# Shaping a minibinder for the leucine-responsive regulatory protein

The target is the leucine-responsive regulatory protein from Actinomycetota, a member of a family of bacterial transcription regulators. Its site combines a strand, running through Ala131 to Ile137, with a helical surface bearing Phe113, Tyr116, Glu117, Tyr120 and Met121.

Target sequence: MDRIDHAILDHLVADGRISNAELAQRVGLSPSPCLRRVRALEDAGVVTGYHAAVNQAALGRGLRLLVHVDMADQRRDTVQAFEAAVGEVDEIVGCRRMFGNPDYLLDVAVSGFEAYEQLYMERLTALPGVATTTSQIIMKVVKQSPGHSPLR

Starting binder: GHPPSSASLSFRINPEKTTEAERREAMALVRELLEGIQSGSFLEDVDKTFRIGKHIIIKLRVRN

Computed backbone of the complex, before any changes:
């Protein structure tokens, strides 16, 4: 990647809806070579996609929790079943498998604590292989990566 | 009330070793503590651990 490609990426990160004409002007290219560079970055997997960043509170999911999960065992079938089950819970908006403790960190978004209680009693207790959960209520999300907020 | 300068509220549960009644009691206490944080009801610094049975631990820390 050269200096022009880095400039393209900086503008795309700042405004994924920037027009090719404006992008070209900002990086000092005519539109055709600019578009070719953008497509090359997409084809190479440097640009992995374009997504809306959505405020979960506007969707009624204003309560956030980090849930630490310790597994009863680490067997492959248990891990696969757990990860598959997590994928079916829409309120789990992130899941990271950790080296060390805990085994997993879940990012959970719900409408309020009564919704979390219901989710916990009905869905989280049913996750396969869980030994313990530790739920921490998030006071404020200060910074979050773009494209980190799927609605499903 | 004023929001605290920092607060944490966590609860650790072993779902296989707890009853539904214990888990509901824990959720009720956590809800009350969360409402206290959000309303600014803790006027002094707090560092408390609550236990329900052997397998539920609730930790509250508030710094003003």
């Amino acid at each position: 990647m050269d200096r022009i490609d880095h400039a393209i990426l900086d503008h795309l990160v700042a405004d994924g809806r920037i027009s090719n004409a404006e992008l070209a002007q900002r990086v000092g290219l005519s539109p055709s070579p600019c578009l070719r560079r953008v497509r090359a970055l997409e084809d190479a997997g440097v640009v992995t996609g374009y997504h809306a960043a959505v405020n979960q509170a506007a969707l009624g999911r204003g309560l956030r929790l980090l849930v630490h999960v310790d597994m009863a065992d680490q067997r492959r079938d248990t891990v696969q079943a757990f990860e598959a089950a997590v994928g079916e819970v829409d309120e789990i908006v992130g899941c990271r498998r950790m080296f060390g403790n805990p085994d997993y960190l879940l990012d959970v978004a719900v409408s309020g604590f009564e919704a979390y209680e219901q989710l916990y009693m009905e869905r989280l207790t049913a996750l396969p292989g869980v030994a313990t959960t530790t739920s921490q209520i998030i006071m404020k999300v200060v910074k979050q990566s773009p494209g980190h907020s799927p609605l499903r | 009330g004023h929001p605290p300068s920092s607060a944490s509220l966590s609860f650790r549960i072993n779902p296989e070793k707890t009853t539904e009644a214990e888990r509901r009691e824990a959720m009720a206490l956590v809800r009350e503590l969360l409402e206290g944080i959000q309303s600014g009801s803790f006027l002094e610094d707090v560092d408390k651990t609550f236990r329900i049975g052997k397998h539920i631990i609730i930790k509250l820390r508030v710094r003003n």

The 64-residue binder pairs its first strand with the target's strand and lays its first helix against the helical surface. Every structure here, and every gain, loss or neutral effect, is estimated by computation rather than measured. Each round makes a substitution in the parent, the best design so far.

## Round 1: methionine 27 to lysine

What happens when this binder helix position takes a charge?

Prediction: Binding is computed to be greatly reduced, and no reliable pose emerges. Met27 lies against the target's Phe113, Glu117 and Tyr120. Despite the nearby glutamate, burying a charge among aromatic rings is probably costly.

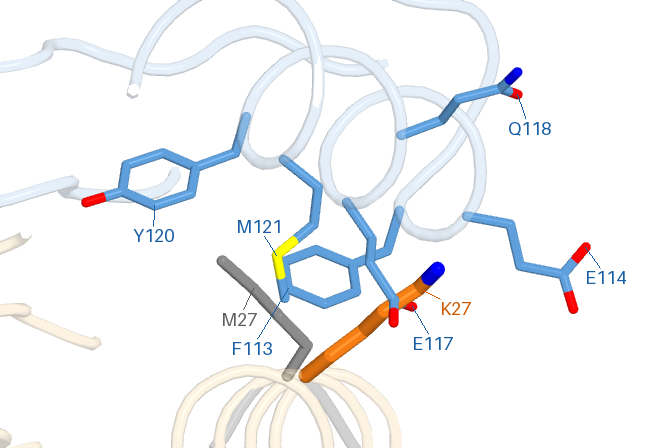
Methionine 27 to lysine, overlaid on the parent's pose near Phe113, Glu117 and Tyr120, with the old side chain gray, the new one orange and target residues blue. Dashes in these pictures mark polar contacts in a single prediction; the description keeps to bonds found in a majority of the models.

## Round 2: arginine 24 to aspartate

How does the binder's helix respond to a charge reversal?

Prediction: Predicted affinity is lower, and the binder's placement becomes uncertain. Arg24 rests on the target's Met121. Aspartate may be too short to replace that contact, and may repel the target's Glu117.

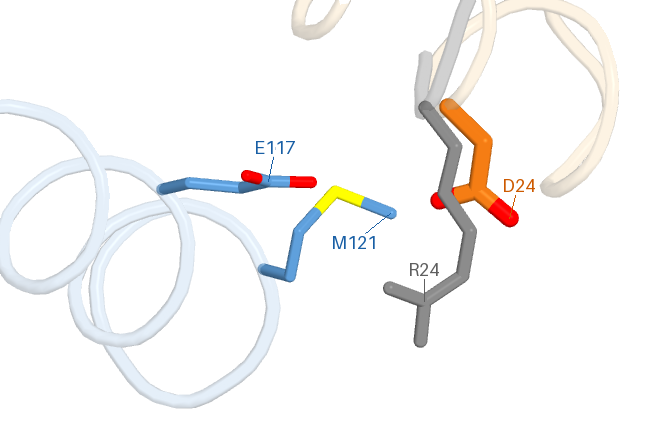
Arginine 24 to aspartate, beside the target's Glu117 and Met121.

## Round 3: arginine 31 to valine

What does a small hydrophobic residue do farther along the helix?

Prediction: The substitution is computed to be unfavorable, with no dependable pose. The binder's Arg31 touches the target's Phe113 and forms a salt bridge with Glu117. Valine lacks both reach and charge, which may explain the decline.

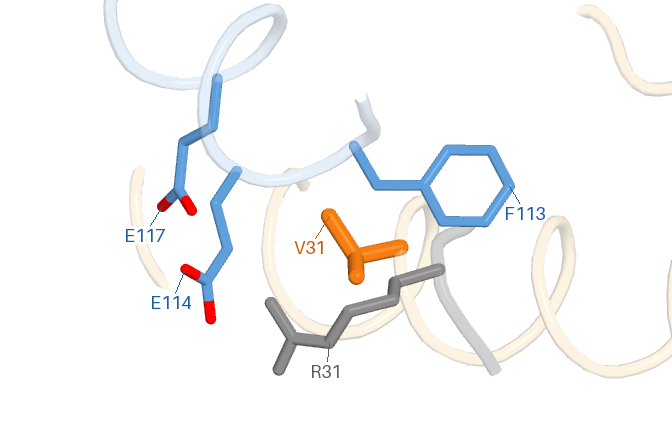
Arginine 31 to valine, with the target's Phe113, Glu114 and Glu117.

## Round 4: methionine 27 to phenylalanine

How does an aromatic ring compare with the binder's flexible methionine?

Prediction: Predicted binding is greatly improved. Phe27 keeps methionine's contacts with the target's Phe113, Glu117 and Tyr120 and adds Tyr116 and Met121, suggesting that it fills this largely hydrophobic pocket better. The gain comes even though the binder's Leu9 and Ser10 lose their contacts with the target's strand. This design becomes the parent.

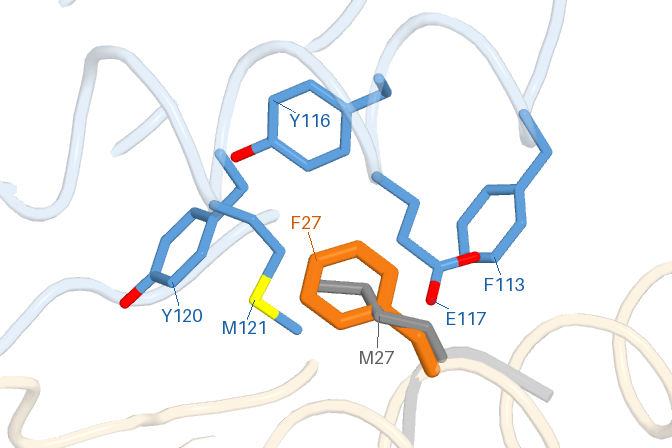
Methionine 27 to phenylalanine, among the target's Phe113, Tyr116, Glu117, Tyr120 and Met121.

## Round 5: arginine 31 to lysine

What follows from exchanging one positive helix residue for another?

Prediction: Predicted binding is essentially unchanged, so the parent stays. In this parent, Arg31 contacts only the target's Phe113. Lysine preserves that contact and adds a salt bridge to Glu114, apparently with little net benefit.

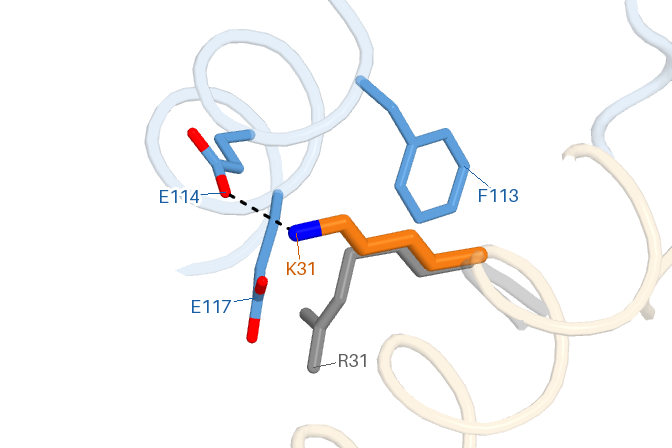
Arginine 31 to lysine, near the target's Phe113, Glu114 and Glu117.

## Round 6: arginine 12 to serine

What is the effect of shortening a side chain on the binder's strand?

Prediction: The computed effect is about neutral, and arginine is retained. Arg12 lies across the target's Thr132 and Thr134, whereas serine touches only Thr134 and hydrogen-bonds to it. The new bond may offset the lost packing.

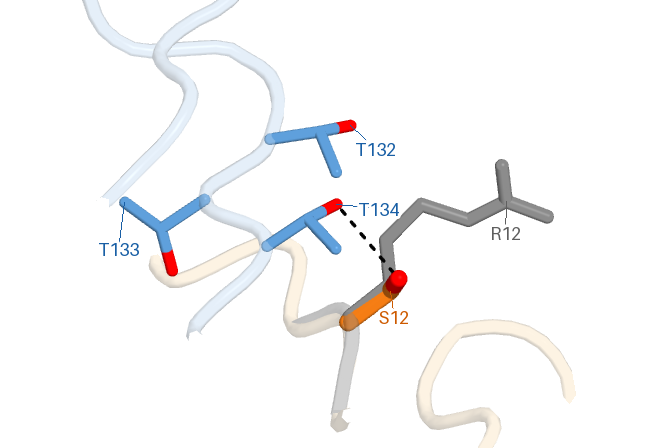
Arginine 12 to serine, opposite the target's Thr132, Thr133 and Thr134.

## Round 7: arginine 31 to isoleucine

How does a larger branched residue fare at this helix position?

Prediction: Predicted binding is reduced. Isoleucine touches the target's Phe113 just as arginine does, so contacts alone give no explanation. Taken with valine and lysine, the result suggests a preference for a long, positive side chain near the target's glutamates.

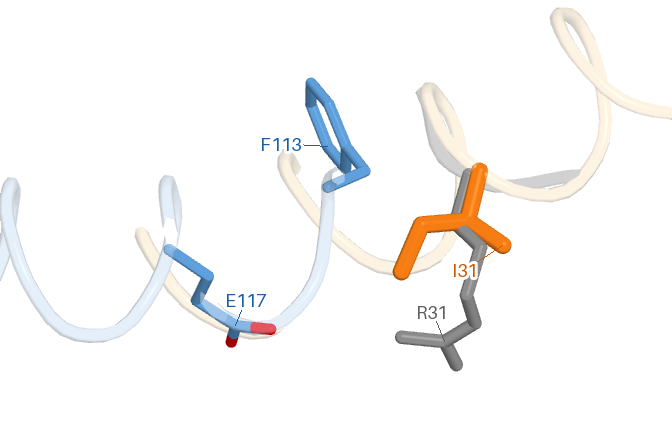
Arginine 31 to isoleucine, beside the target's Phe113 and Glu117.

## Round 8: valine 30 to tyrosine

What does extra bulk do at the neighboring helix position?

Prediction: Computed affinity is lower. Tyrosine keeps valine's contact with the target's Phe113 and also reaches Ile137, but the binder's Phe11 loses touch with Phe113. The added ring may disturb the existing packing.

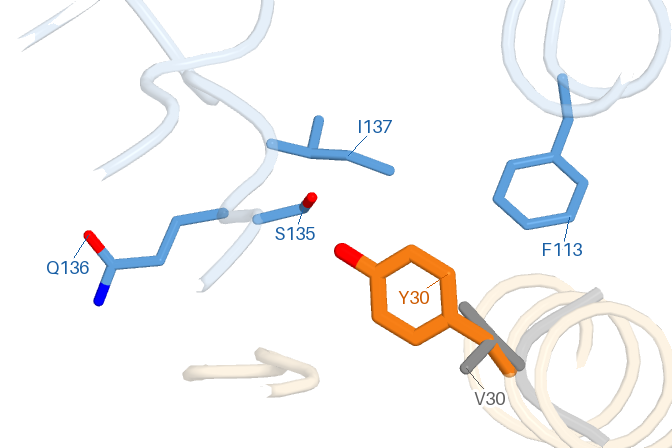
Valine 30 to tyrosine, near the target's Phe113 and Ile137.

## Round 9: arginine 23 to methionine

What happens when this helix residue stays long but loses its charge?

Prediction: Predicted affinity holds about level, and the parent stands. Arg23 touches the target's Met121, and methionine adds Tyr120. The binder's Leu9 and Ser10 regain their strand contacts, while its Asn14 loses a hydrogen bond to the backbone of the target's Ala131. These shifts may cancel.

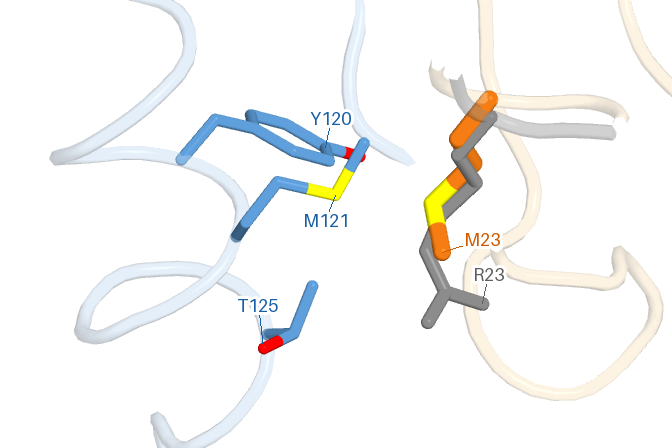
Arginine 23 to methionine, with the target's Tyr120, Met121 and Thr125.

## Round 10: proline 15 to glycine

How does the loop after the binder's strand respond to losing a side chain?

Prediction: Predicted binding is virtually unchanged, and proline stays. Pro15 sits against the target's Thr125 and Val130, while glycine only grazes Tyr120 and Ala131. The contacts of the binder's Leu9, Ser10 and Asn14 shift as in round 9. Proline's packing seems to contribute little.

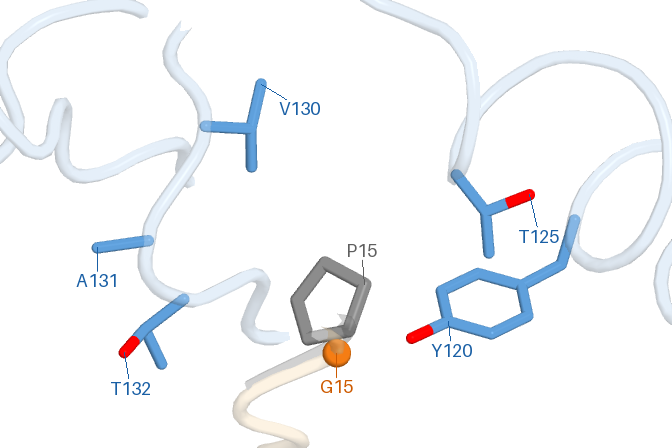
Proline 15 to glycine, near the target's Tyr120, Thr125, Val130 and Ala131.

## Round 11: phenylalanine 27 to leucine

How does an aliphatic side chain compare with the ring on the binder's helix?

Prediction: Predicted affinity is far lower. Leucine keeps phenylalanine's other contacts but misses the target's Tyr116, and probably underfills the pocket. The binder's Leu9 and Ser10 recover their strand contacts without making up the loss.

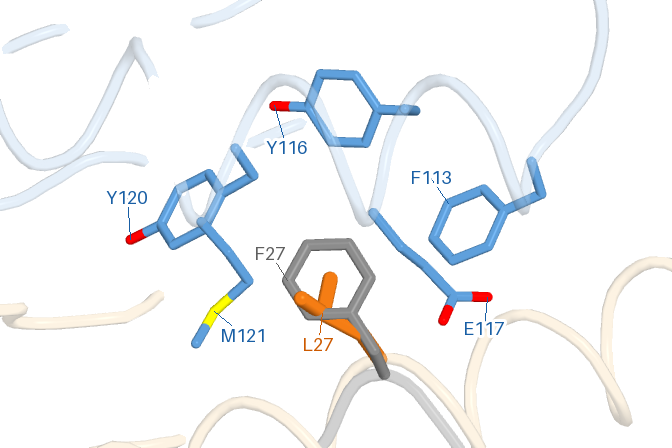
Phenylalanine 27 to leucine, among the target's Phe113, Tyr116, Tyr120 and Met121.

## Round 12: phenylalanine 27 to tyrosine

What difference does a hydroxyl on that ring make?

Prediction: The substitution is computed to be strongly unfavorable, and the pose is unreliable. The binder's Phe27 already reaches the target's Tyr116 and Tyr120, so a hydroxyl may find neither room nor a hydrogen-bond partner.

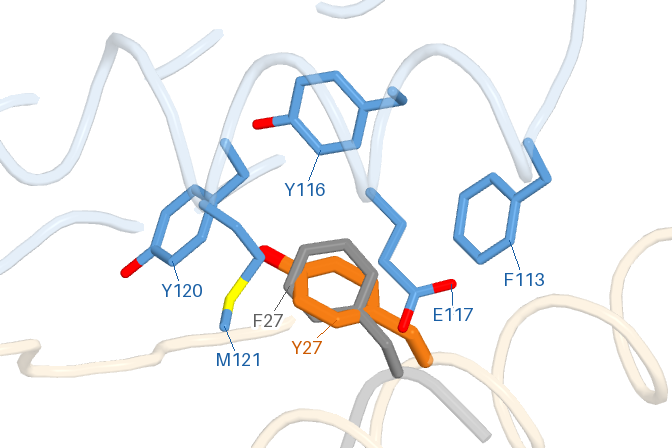
Phenylalanine 27 to tyrosine, with the target's Phe113, Tyr116 and Tyr120.

## Round 13: phenylalanine 27 to glutamine

How does a neutral polar side chain fare in the same place?

Prediction: Predicted binding is sharply reduced, with no trustworthy placement. Glutamine resembles methionine in length, but probably pays to bury its amide where the binder's ring meets the target's aromatic residues.

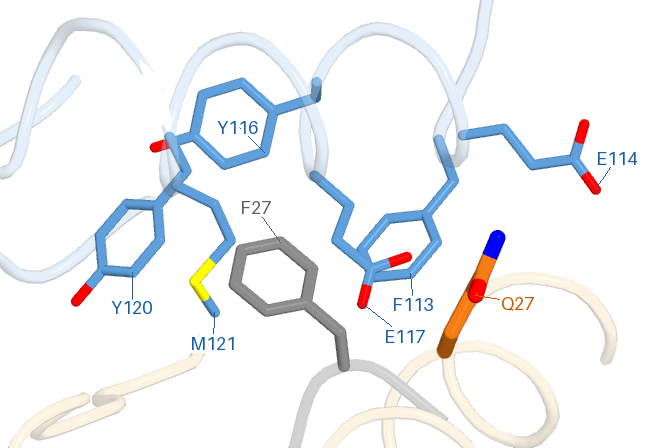
Phenylalanine 27 to glutamine, near the target's Phe113, Tyr116, Glu117 and Tyr120.

## Round 14: phenylalanine 11 to tyrosine

What does a hydroxyl do on the ring in the binder's strand?

Prediction: Computed affinity is much lower, and the binding arrangement is in doubt. Phe11 nestles against the target's Phe113, Tyr116 and Ser135, and shares a backbone hydrogen bond with Ser135. Tyrosine has the same backbone, so crowding or burial of the hydroxyl is the likely cause.

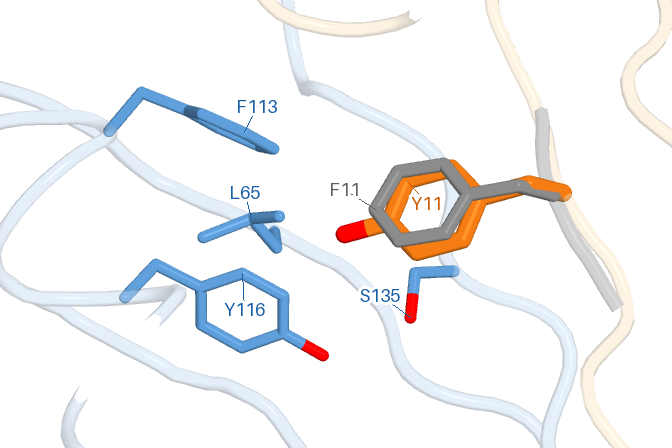
Phenylalanine 11 to tyrosine, with the target's Leu65, Phe113, Tyr116 and Ser135.

## Round 15: phenylalanine 27 to isoleucine

What happens with a hydrophobic residue that branches close to the helix backbone?

Prediction: The computed effect is highly unfavorable, and no convincing pose remains. Isoleucine probably cannot match the reach of the binder's ring toward the target's Tyr116. As with leucine, hydrophobicity alone appears insufficient.

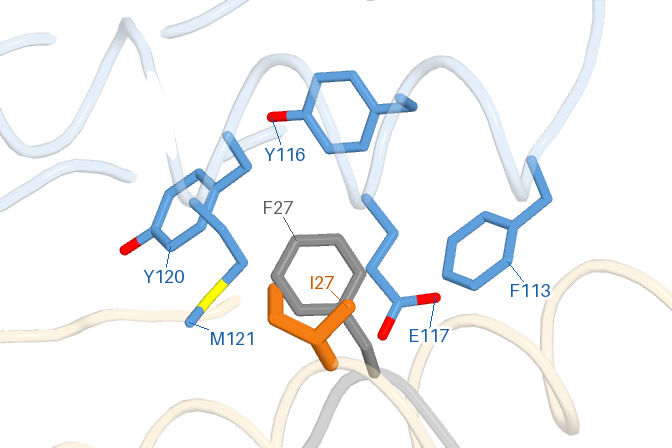
Phenylalanine 27 to isoleucine, among the target's Phe113, Tyr116, Tyr120 and Met121.

## Round 16: proline 15 to leucine

How does a larger hydrophobic residue behave in the binder's loop?

Prediction: Predicted binding is improved, and this design becomes the parent. Leucine keeps proline's contacts with the target's Thr125 and Val130, adds Tyr120, and forms a backbone hydrogen bond with Ala131. Proline lacks the amide hydrogen to donate such a bond; glycine has it but brings no gain, so the side chain probably matters too. The binder's Asn14 loses its contacts, while Leu9 and Ser10 regain theirs.

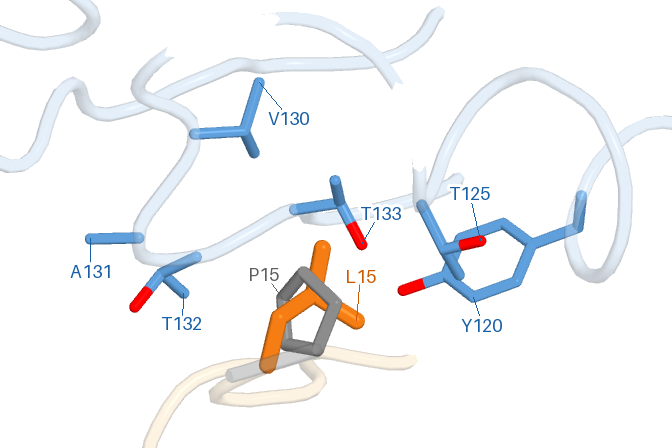
Proline 15 to leucine, beside the target's Tyr120, Thr125, Val130 and Ala131.

## Round 17: arginine 31 to lysine

What does this helix substitution do alongside the binder's Leu15?

Prediction: Predicted affinity is about the same, and arginine remains. Lysine again keeps the contact with the target's Phe113 and adds a salt bridge to Glu114, suggesting that either positive residue serves.

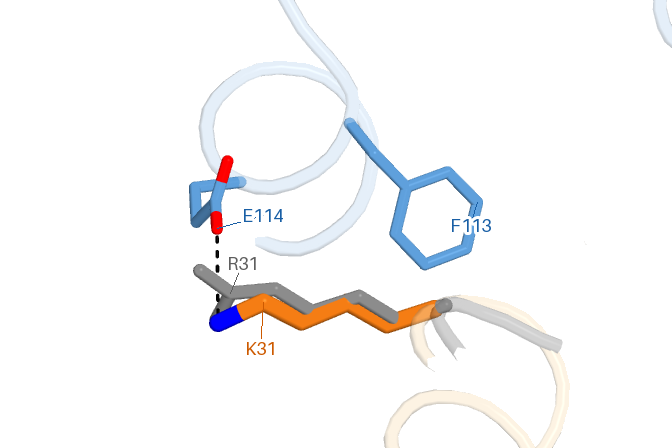
Arginine 31 to lysine, with the target's Phe113 and Glu114.

## The final design

The best design carries methionine 27 to phenylalanine and proline 15 to leucine. Its predicted binding is greatly improved over the start, and its interface is modelled with confidence.

Final binder: GHPPSSASLSFRINLEKTTEAERREAFALVRELLEGIQSGSFLEDVDKTFRIGKHIIIKLRVRN

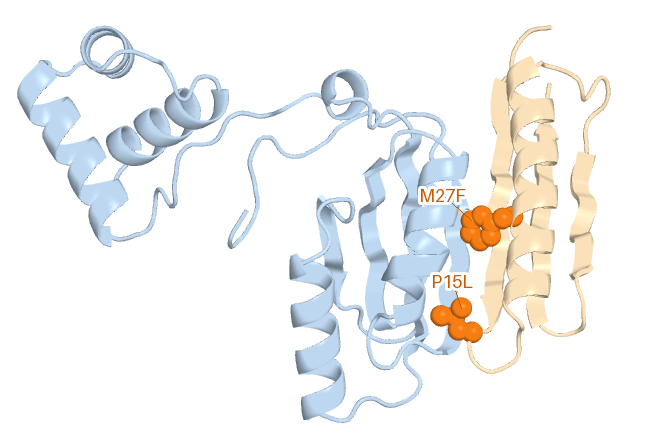
The whole final complex, with the target pale blue, the binder pale orange and the side chains that differ from the start as orange spheres.

## What this target wants

The predictions favor a binder that pairs with the target's strand through backbone hydrogen bonds at binder positions 9, 11, 13 and 15, while covering the neighboring aromatic surface. Phenylalanine is preferred at binder positions 11 and 27, both against the target's Phe113 and Tyr116. Leucine at binder position 15 adds packing on the target's Tyr120.

Around this core, the predictions favor the compact valine at binder position 30 and arginine or lysine at 31. The binder's Arg24, which forms a salt bridge with the target's Glu117 in the final model, is worth keeping. Binder positions 12 and 23 tolerate serine and methionine, respectively.

The computed results argue against tyrosine at binder positions 11, 27 and 30, polar or branched aliphatic residues at 27, aspartate at 24, and valine or isoleucine at 31. Extra contacts alone do not ensure higher predicted affinity; the clearest gains appear to come from hydrophobic side chains that fit the space available.